The surface covered by this nanobody lay on two helical stretches of FliS, a flagellar secretion chaperone from Gammaproteobacteria. One stretch offered lysines and acidic residues among small and nonpolar side chains, while the other presented a phenylalanine flanked by leucine, glutamate and threonine. Every structure and binding outcome described here was computed, not measured.

Target sequence: MFTEESGFDAYQQVDVEAQAAAASPYQLVLMLIEGFLDTLTRAEGHMEAKRFKEKGEAIARCLDIIGGLNSALDMERGGEMAEQMNRLYDFCSLRLFEASTGNDATKLAEVREVMTNIQEGWKNFGVAHGNN

Starting nanobody: QVQLQESGGGSVQAGGSLTLSCAASGYTNRNDFMGWFRQAPGKENEGVAAILLSLGLTTYADSVKGRFTISRDNAKDTVYLRMNSLKPEDTAIYYCASNTYPGLDFSSPDYWGQGTQVTVSS

Numbering runs sequentially along each chain, without an antibody scheme. Initially, the binder's CDR2 residues L52, L57 and T59 gathered around target F97. In CDR3, L104 rested against target G56, I59 and A60, and D110 formed a salt bridge with target K53. Binder N31 and Y101 both hydrogen-bonded to target D64.

With F106W+S107E, predicted affinity rose. In CDR3, tryptophan kept the phenylalanine's contact with target T101. Serine had only grazed target F52 and N103, whereas the longer glutamate lay against F52 and hydrogen-bonded to N103. Binder D105 gained a salt bridge to target K53, and binder N31 lost its hydrogen bond. Neither swap was tested alone, and both were carried forward in the current lead.

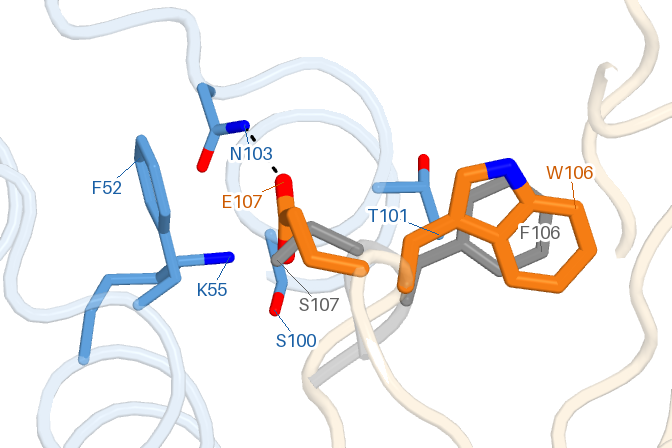
F106W+S107E beside target F52, T101 and N103, with old side chains gray, new ones orange and target residues blue. These views use one predicted model apiece and draw its polar contacts as dashes; the text counts only contacts that most of the models share.

R30N+A50L+E107F underperformed badly in silico. In the current lead, R30 of CDR1 formed a salt bridge with target D64, A50 of CDR2 brushed target F97, and binder E107 bonded to target N103. The variant had no reliable pose, so lost polar pairing and crowding by leucine remained only possible explanations.

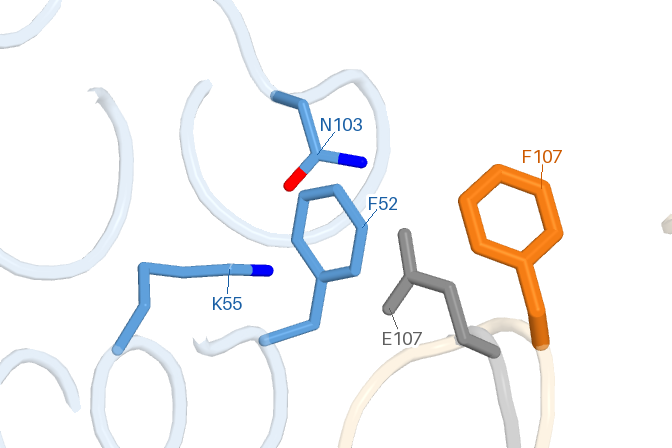
E107F superimposed on the earlier pose, near target F52, K55 and N103.

The CDR2 pair L52P+L57G was predicted to be very harmful. Both leucines had touched target F97, with L57 also covering target S93 and L94. No dependable complex emerged. Glycine offers no side chain to bury and proline restricts the backbone, so either might have undone this nonpolar cluster.

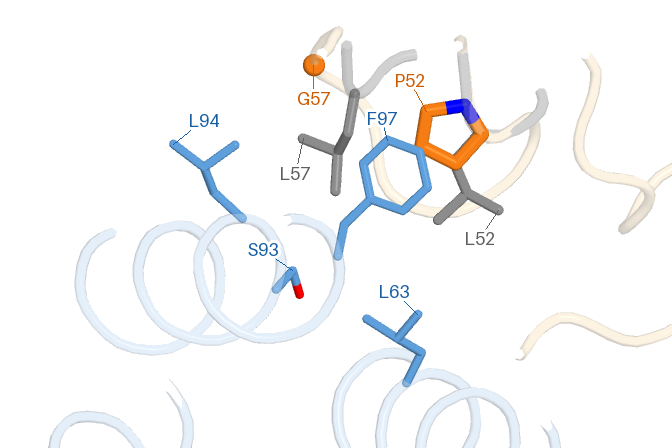
L52P+L57G laid onto the earlier pose, with target L63, S93, L94 and F97.

G103F+D105P, in CDR3, made the modelled interaction much weaker. The glycine had no stable target contact, while the aspartate had paired with target K53. The variant could not be placed with confidence. A bulky ring and a rigid proline so close together may have distorted the loop.

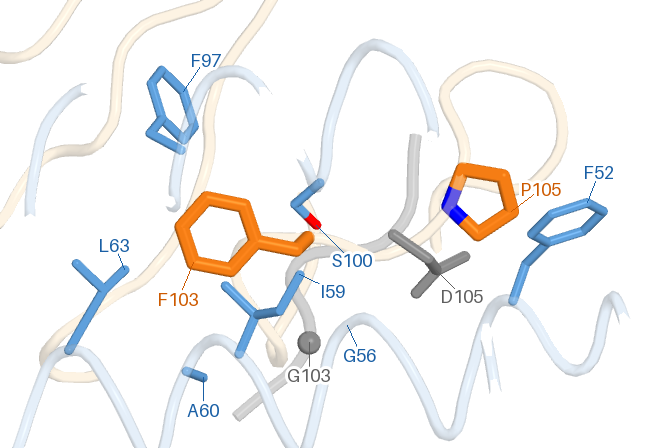
G103F+D105P overlaid on the earlier pose, among target F52, G56, A60 and F97.

Predicted affinity fell with L52A+W106F+E107D. Alanine still touched target F97 and phenylalanine still met target T101. Aspartate retained the glutamate's partners and added a salt bridge to target K55, although binder D105 lost its bridge to target K53. CDR2 even gained packing elsewhere, so the contacts gave no clear explanation for the decline.

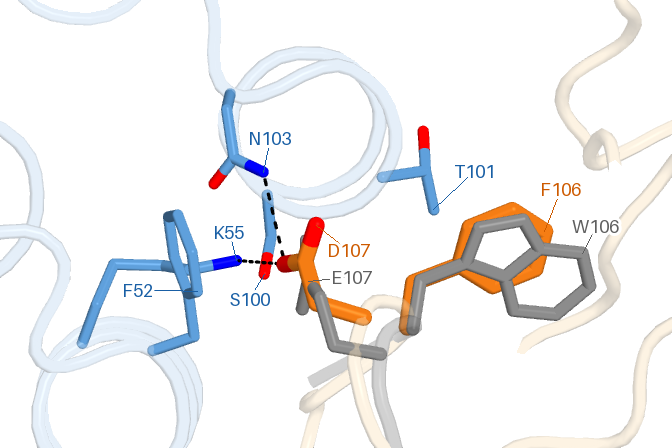
W106F and E107D beside target F52, K55, T101 and N103.

F33I+D105P was predicted to be harmless but no improvement, and was not kept. In CDR1, isoleucine preserved the contact with target F97. Proline gave up target K53 for nonpolar contact with target F52. Binder Y101 lost its hydrogen bond to target D64 and binder D110 its bridge to target K53, suggesting that these polar links were dispensable in this setting.

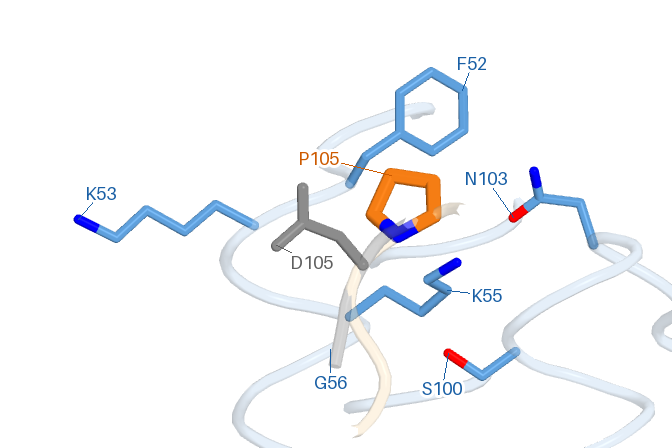
D105P with target F52, K53, K55 and G56.

The variant R30S+L52S+L104A was computed to be unfavorable. Binder S30 lacked the arginine's bridge to target D64, though S52 still reached target F97. Binder L104 had nestled against target G56, I59 and A60, with a backbone hydrogen bond to target S100, but alanine merely skimmed the surface. Polar links elsewhere in CDR3 also vanished. Any of the shortened side chains could have contributed.

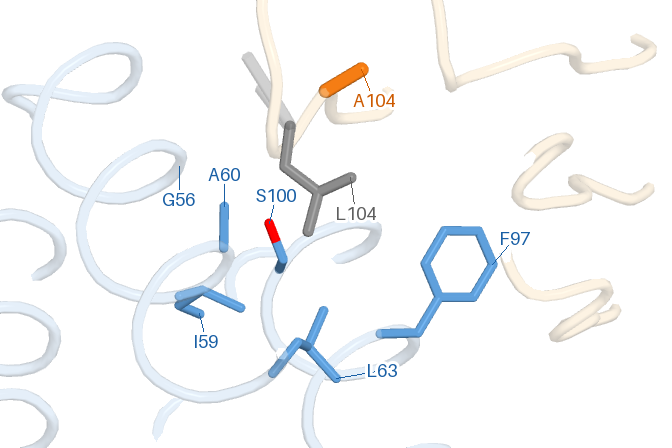
L104A facing target G56, I59, A60 and S100.

With D105P+S108E, predicted affinity dropped steeply. Binder D105 had bridged to target K53, while S108, also in CDR3, had no consistent partner. The new pose was too uncertain to interpret. Because D105P had been tolerated alongside F33I, suspicion fell on the glutamate or on its combination with proline.

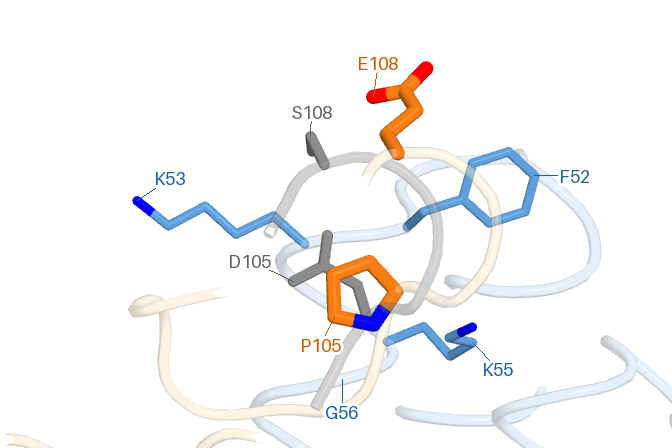
D105P+S108E near target F52, K53, K55 and G56.

L52Y+L104G+D105P greatly weakened the modelled interaction. Tyrosine reached target L63 as well as F97, and proline lay against target F52 and K53 without the aspartate's salt bridge. Glycine retained only a faint touch on target G56, and binder Y101 and D110 lost their polar links. The broader CDR2 contact apparently could not offset the losses in CDR3.

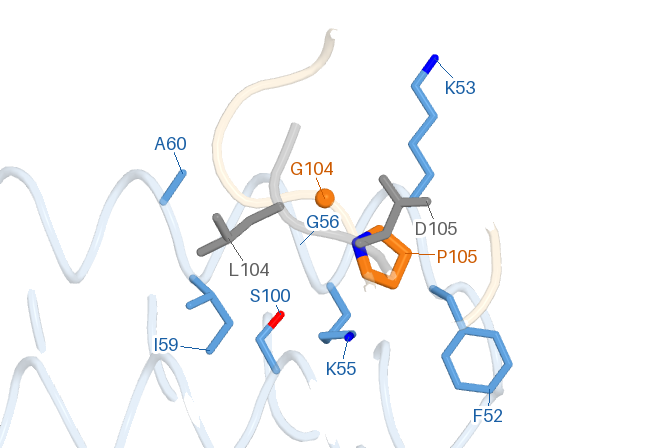
L104G and D105P beside target F52, K53, G56, I59 and A60.

L104A+D105P was computed to be strongly unfavorable. The binder shifted, leaving alanine without a lasting contact and proline against target F52. Binder Y101, P102 and D110 lost their respective links to target D64, E57 and K53. Comparison with the tolerated F33I+D105P suggested that leucine at 104 helped seat the loop, plausibly by filling the space over the target's small G56 and A60.

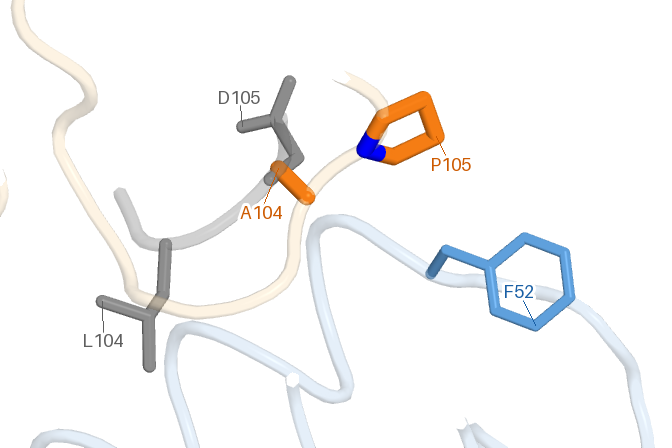
L104A+D105P near target F52, with the old binder laid onto the new pose.

L57I+Y101F+P102L underperformed the current lead by a wide margin in silico. Binder L57 had covered target S93, L94 and F97, Y101 had bonded to target D64, and P102 had touched target E57. The swaps altered side-chain branching, removed a hydroxyl and relaxed a backbone constraint, but without a trustworthy pose the cause stayed unresolved.

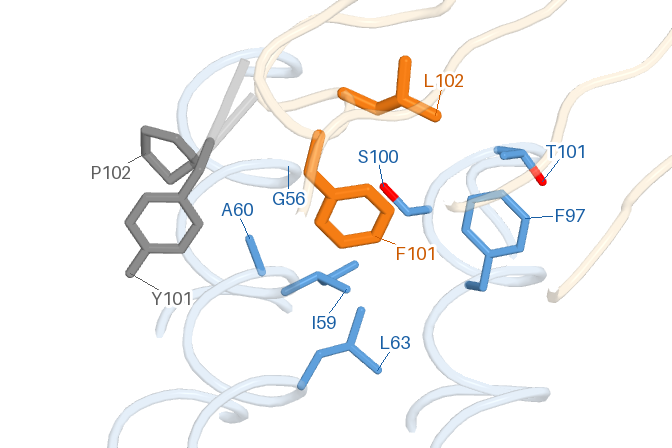
Y101F and P102L superimposed on the earlier pose, with target G56, A60, L63 and F97.

T59S+L104Q was predicted to be harmful. Serine kept target F97 and exchanged target E98 for a hydrogen bond to T101. Glutamine made only glancing contact with target G56 and S100, and binder D105 and D110 both lost their bridges to target K53. A polar amide was probably a poor substitute for leucine on this nonpolar patch.

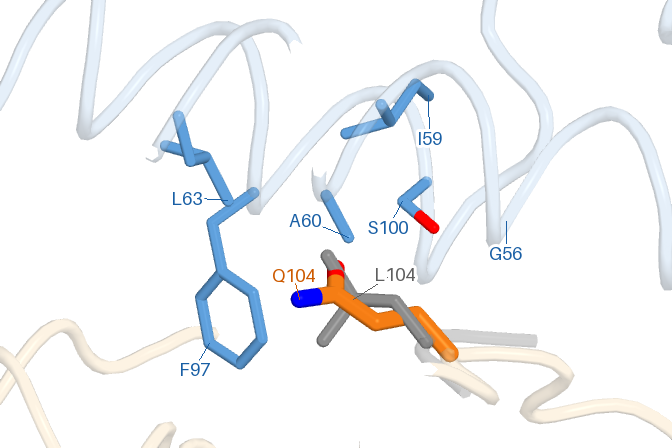
L104Q facing target G56, I59, A60 and S100.

The modelled interaction became far weaker with L52E+L57I. No convincing arrangement replaced the one in which both leucines met target F97. Burying a carboxylate beside an aromatic ring is generally costly, although the isoleucine could also have been responsible.

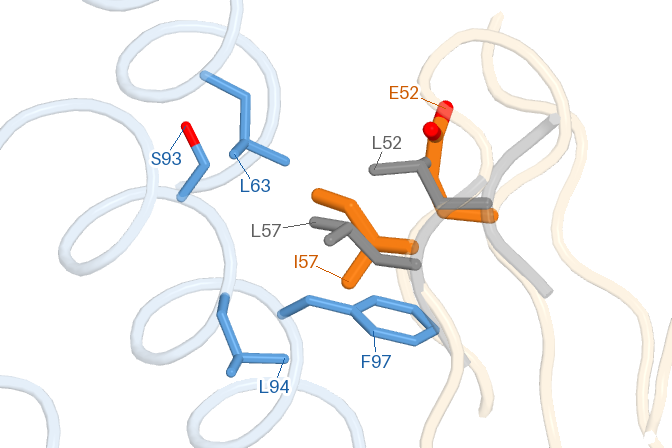
L52E+L57I beside target L63, S93, L94 and F97.

L52M+T59H+P102R outperformed the current lead in silico. Flexible, nonpolar methionine kept target F97 and extended to L63. Histidine preserved the threonine's packing against target F97 and E98 while adding a hydrogen bond to T101. Where proline had touched target E57, arginine lay over target A60 and formed a salt bridge with D64.

The pose also moved. Binder Y101 left target D64 to rest on K53 and E57, binder A50 closed onto target F97, and binder L104 withdrew from target G56 and I59. The gain could not be assigned to any one swap, and all three passed into the current lead.

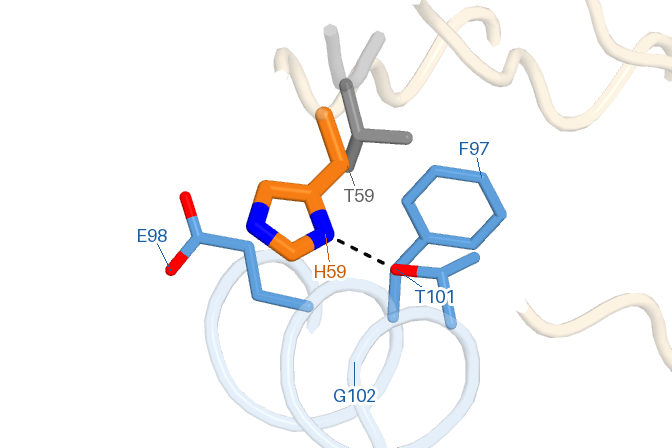
T59H with target F97, E98, T101 and G102.

On this background, L57Y+L104V+S108D sharply lowered predicted affinity. Tyrosine kept the partners of binder L57, and valine engaged target F97 and S100 more closely than L104 now did. However, aspartate lost the contact that binder S108 had acquired with target F52. Binder F33 also left target F97, while H59 lost its hydrogen bond and D105 its packing at target T101. These scattered losses may have outweighed the local gain.

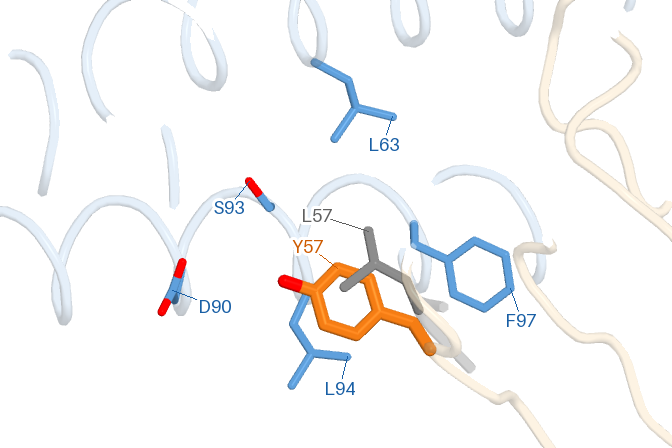
L57Y among target D90, S93, L94 and F97.

L57Y+Y101S+R102H was computed to be highly unfavorable. Tyrosine added a hydrogen bond to the backbone of target D90, but serine scarcely reached target K53, and histidine lacked the arginine's bridge to target D64. Stripping long side chains from this part of CDR3 plausibly cost more than new hydrogen bonds returned, though L57Y itself was not cleared.

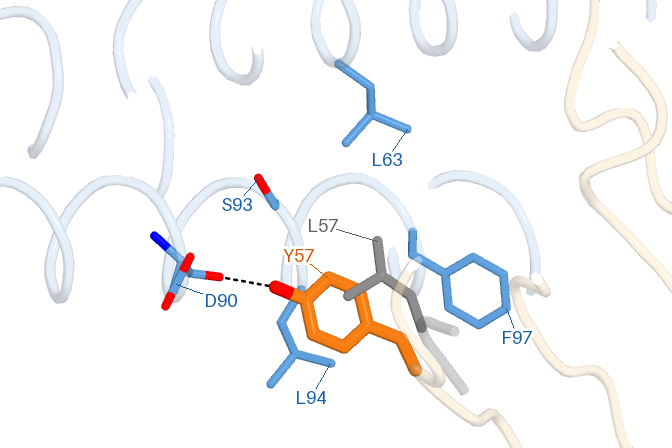
L57Y beside target L63, D90, S93, L94 and F97.

Predicted affinity fell a long way with L57P+H59F+Y101I. In the current lead, binder L57 and H59 both met target F97, H59 bonded to target T101, and Y101 covered target K53 and E57. The variant yielded no reliable placement. Phenylalanine cannot reproduce histidine's hydrogen bond, and proline may have bent CDR2.

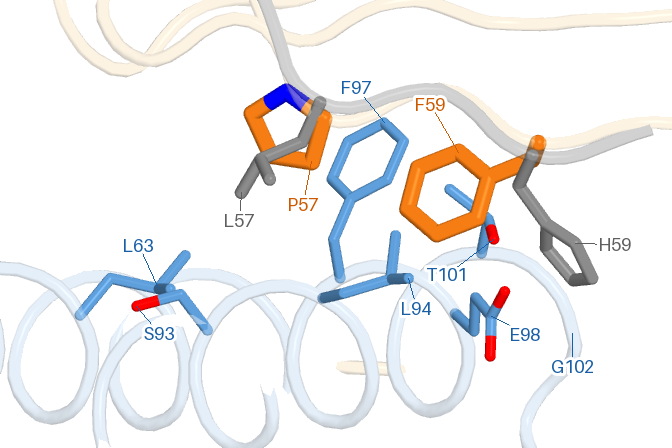
L57P and H59F overlaid on the earlier pose, with target L94, F97, E98 and T101.

Y101P+L104K was predicted to be severely harmful. It removed the ring lying on target K53 and E57 and put a charge where leucine had lightly brushed target S100 and T101. With no credible pose to inspect, disruption of the CDR3 loop was only an inference.

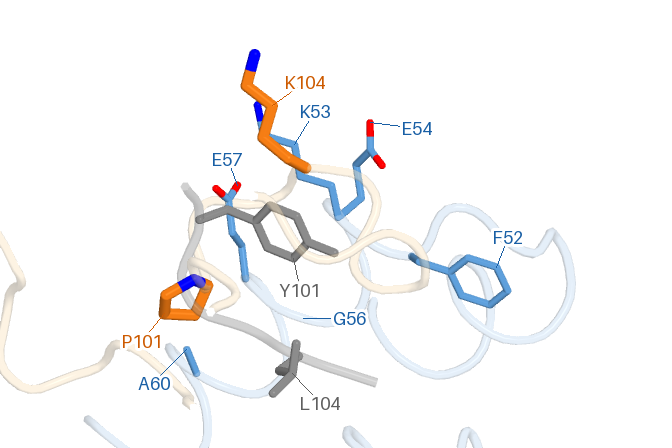
Y101P+L104K laid onto the earlier pose, near target K53, G56, E57 and A60.

The best design overall carried L52M+T59H+P102R+F106W+S107E. It far outperformed the starting nanobody in silico, and its interface was predicted with confidence.

Final nanobody: QVQLQESGGGSVQAGGSLTLSCAASGYTNRNDFMGWFRQAPGKENEGVAAIMLSLGLTHYADSVKGRFTISRDNAKDTVYLRMNSLKPEDTAIYYCASNTYRGLDWESPDYWGQGTQVTVSS

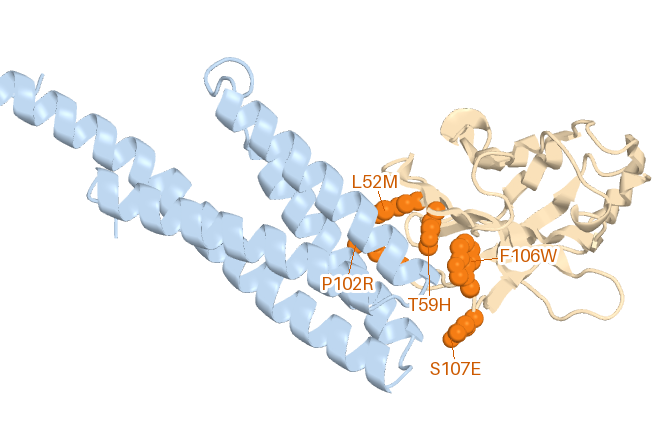
The final complex, with the target pale blue, the binder pale orange and side chains that differ from the start as orange spheres.

The predictions favored a binder that enclosed target F97 in largely nonpolar side chains: F33, A50, M52 and L57, joined by a histidine at 59 able to hydrogen-bond to target T101. Along the other helix, they favored binder Y101 across target K53 and E57, and a long, positive R102 opposite target D64. Farther along CDR3, D105 paired with target K55, W106 met target T101 through packing and a backbone hydrogen bond, and E107 and S108 lay against target F52. Because swaps came in groups, these preferences were best supported as combinations.

The predictions argued against tiny, charged or proline residues at binder 52, replacement of binder L57 or Y101, and an acid at binder 108. They also favored keeping leucine at binder 104: every variant that replaced it underperformed, even after its direct contacts had faded. An extra hydrogen bond or salt bridge was no assurance of higher predicted affinity when other parts of the interface loosened.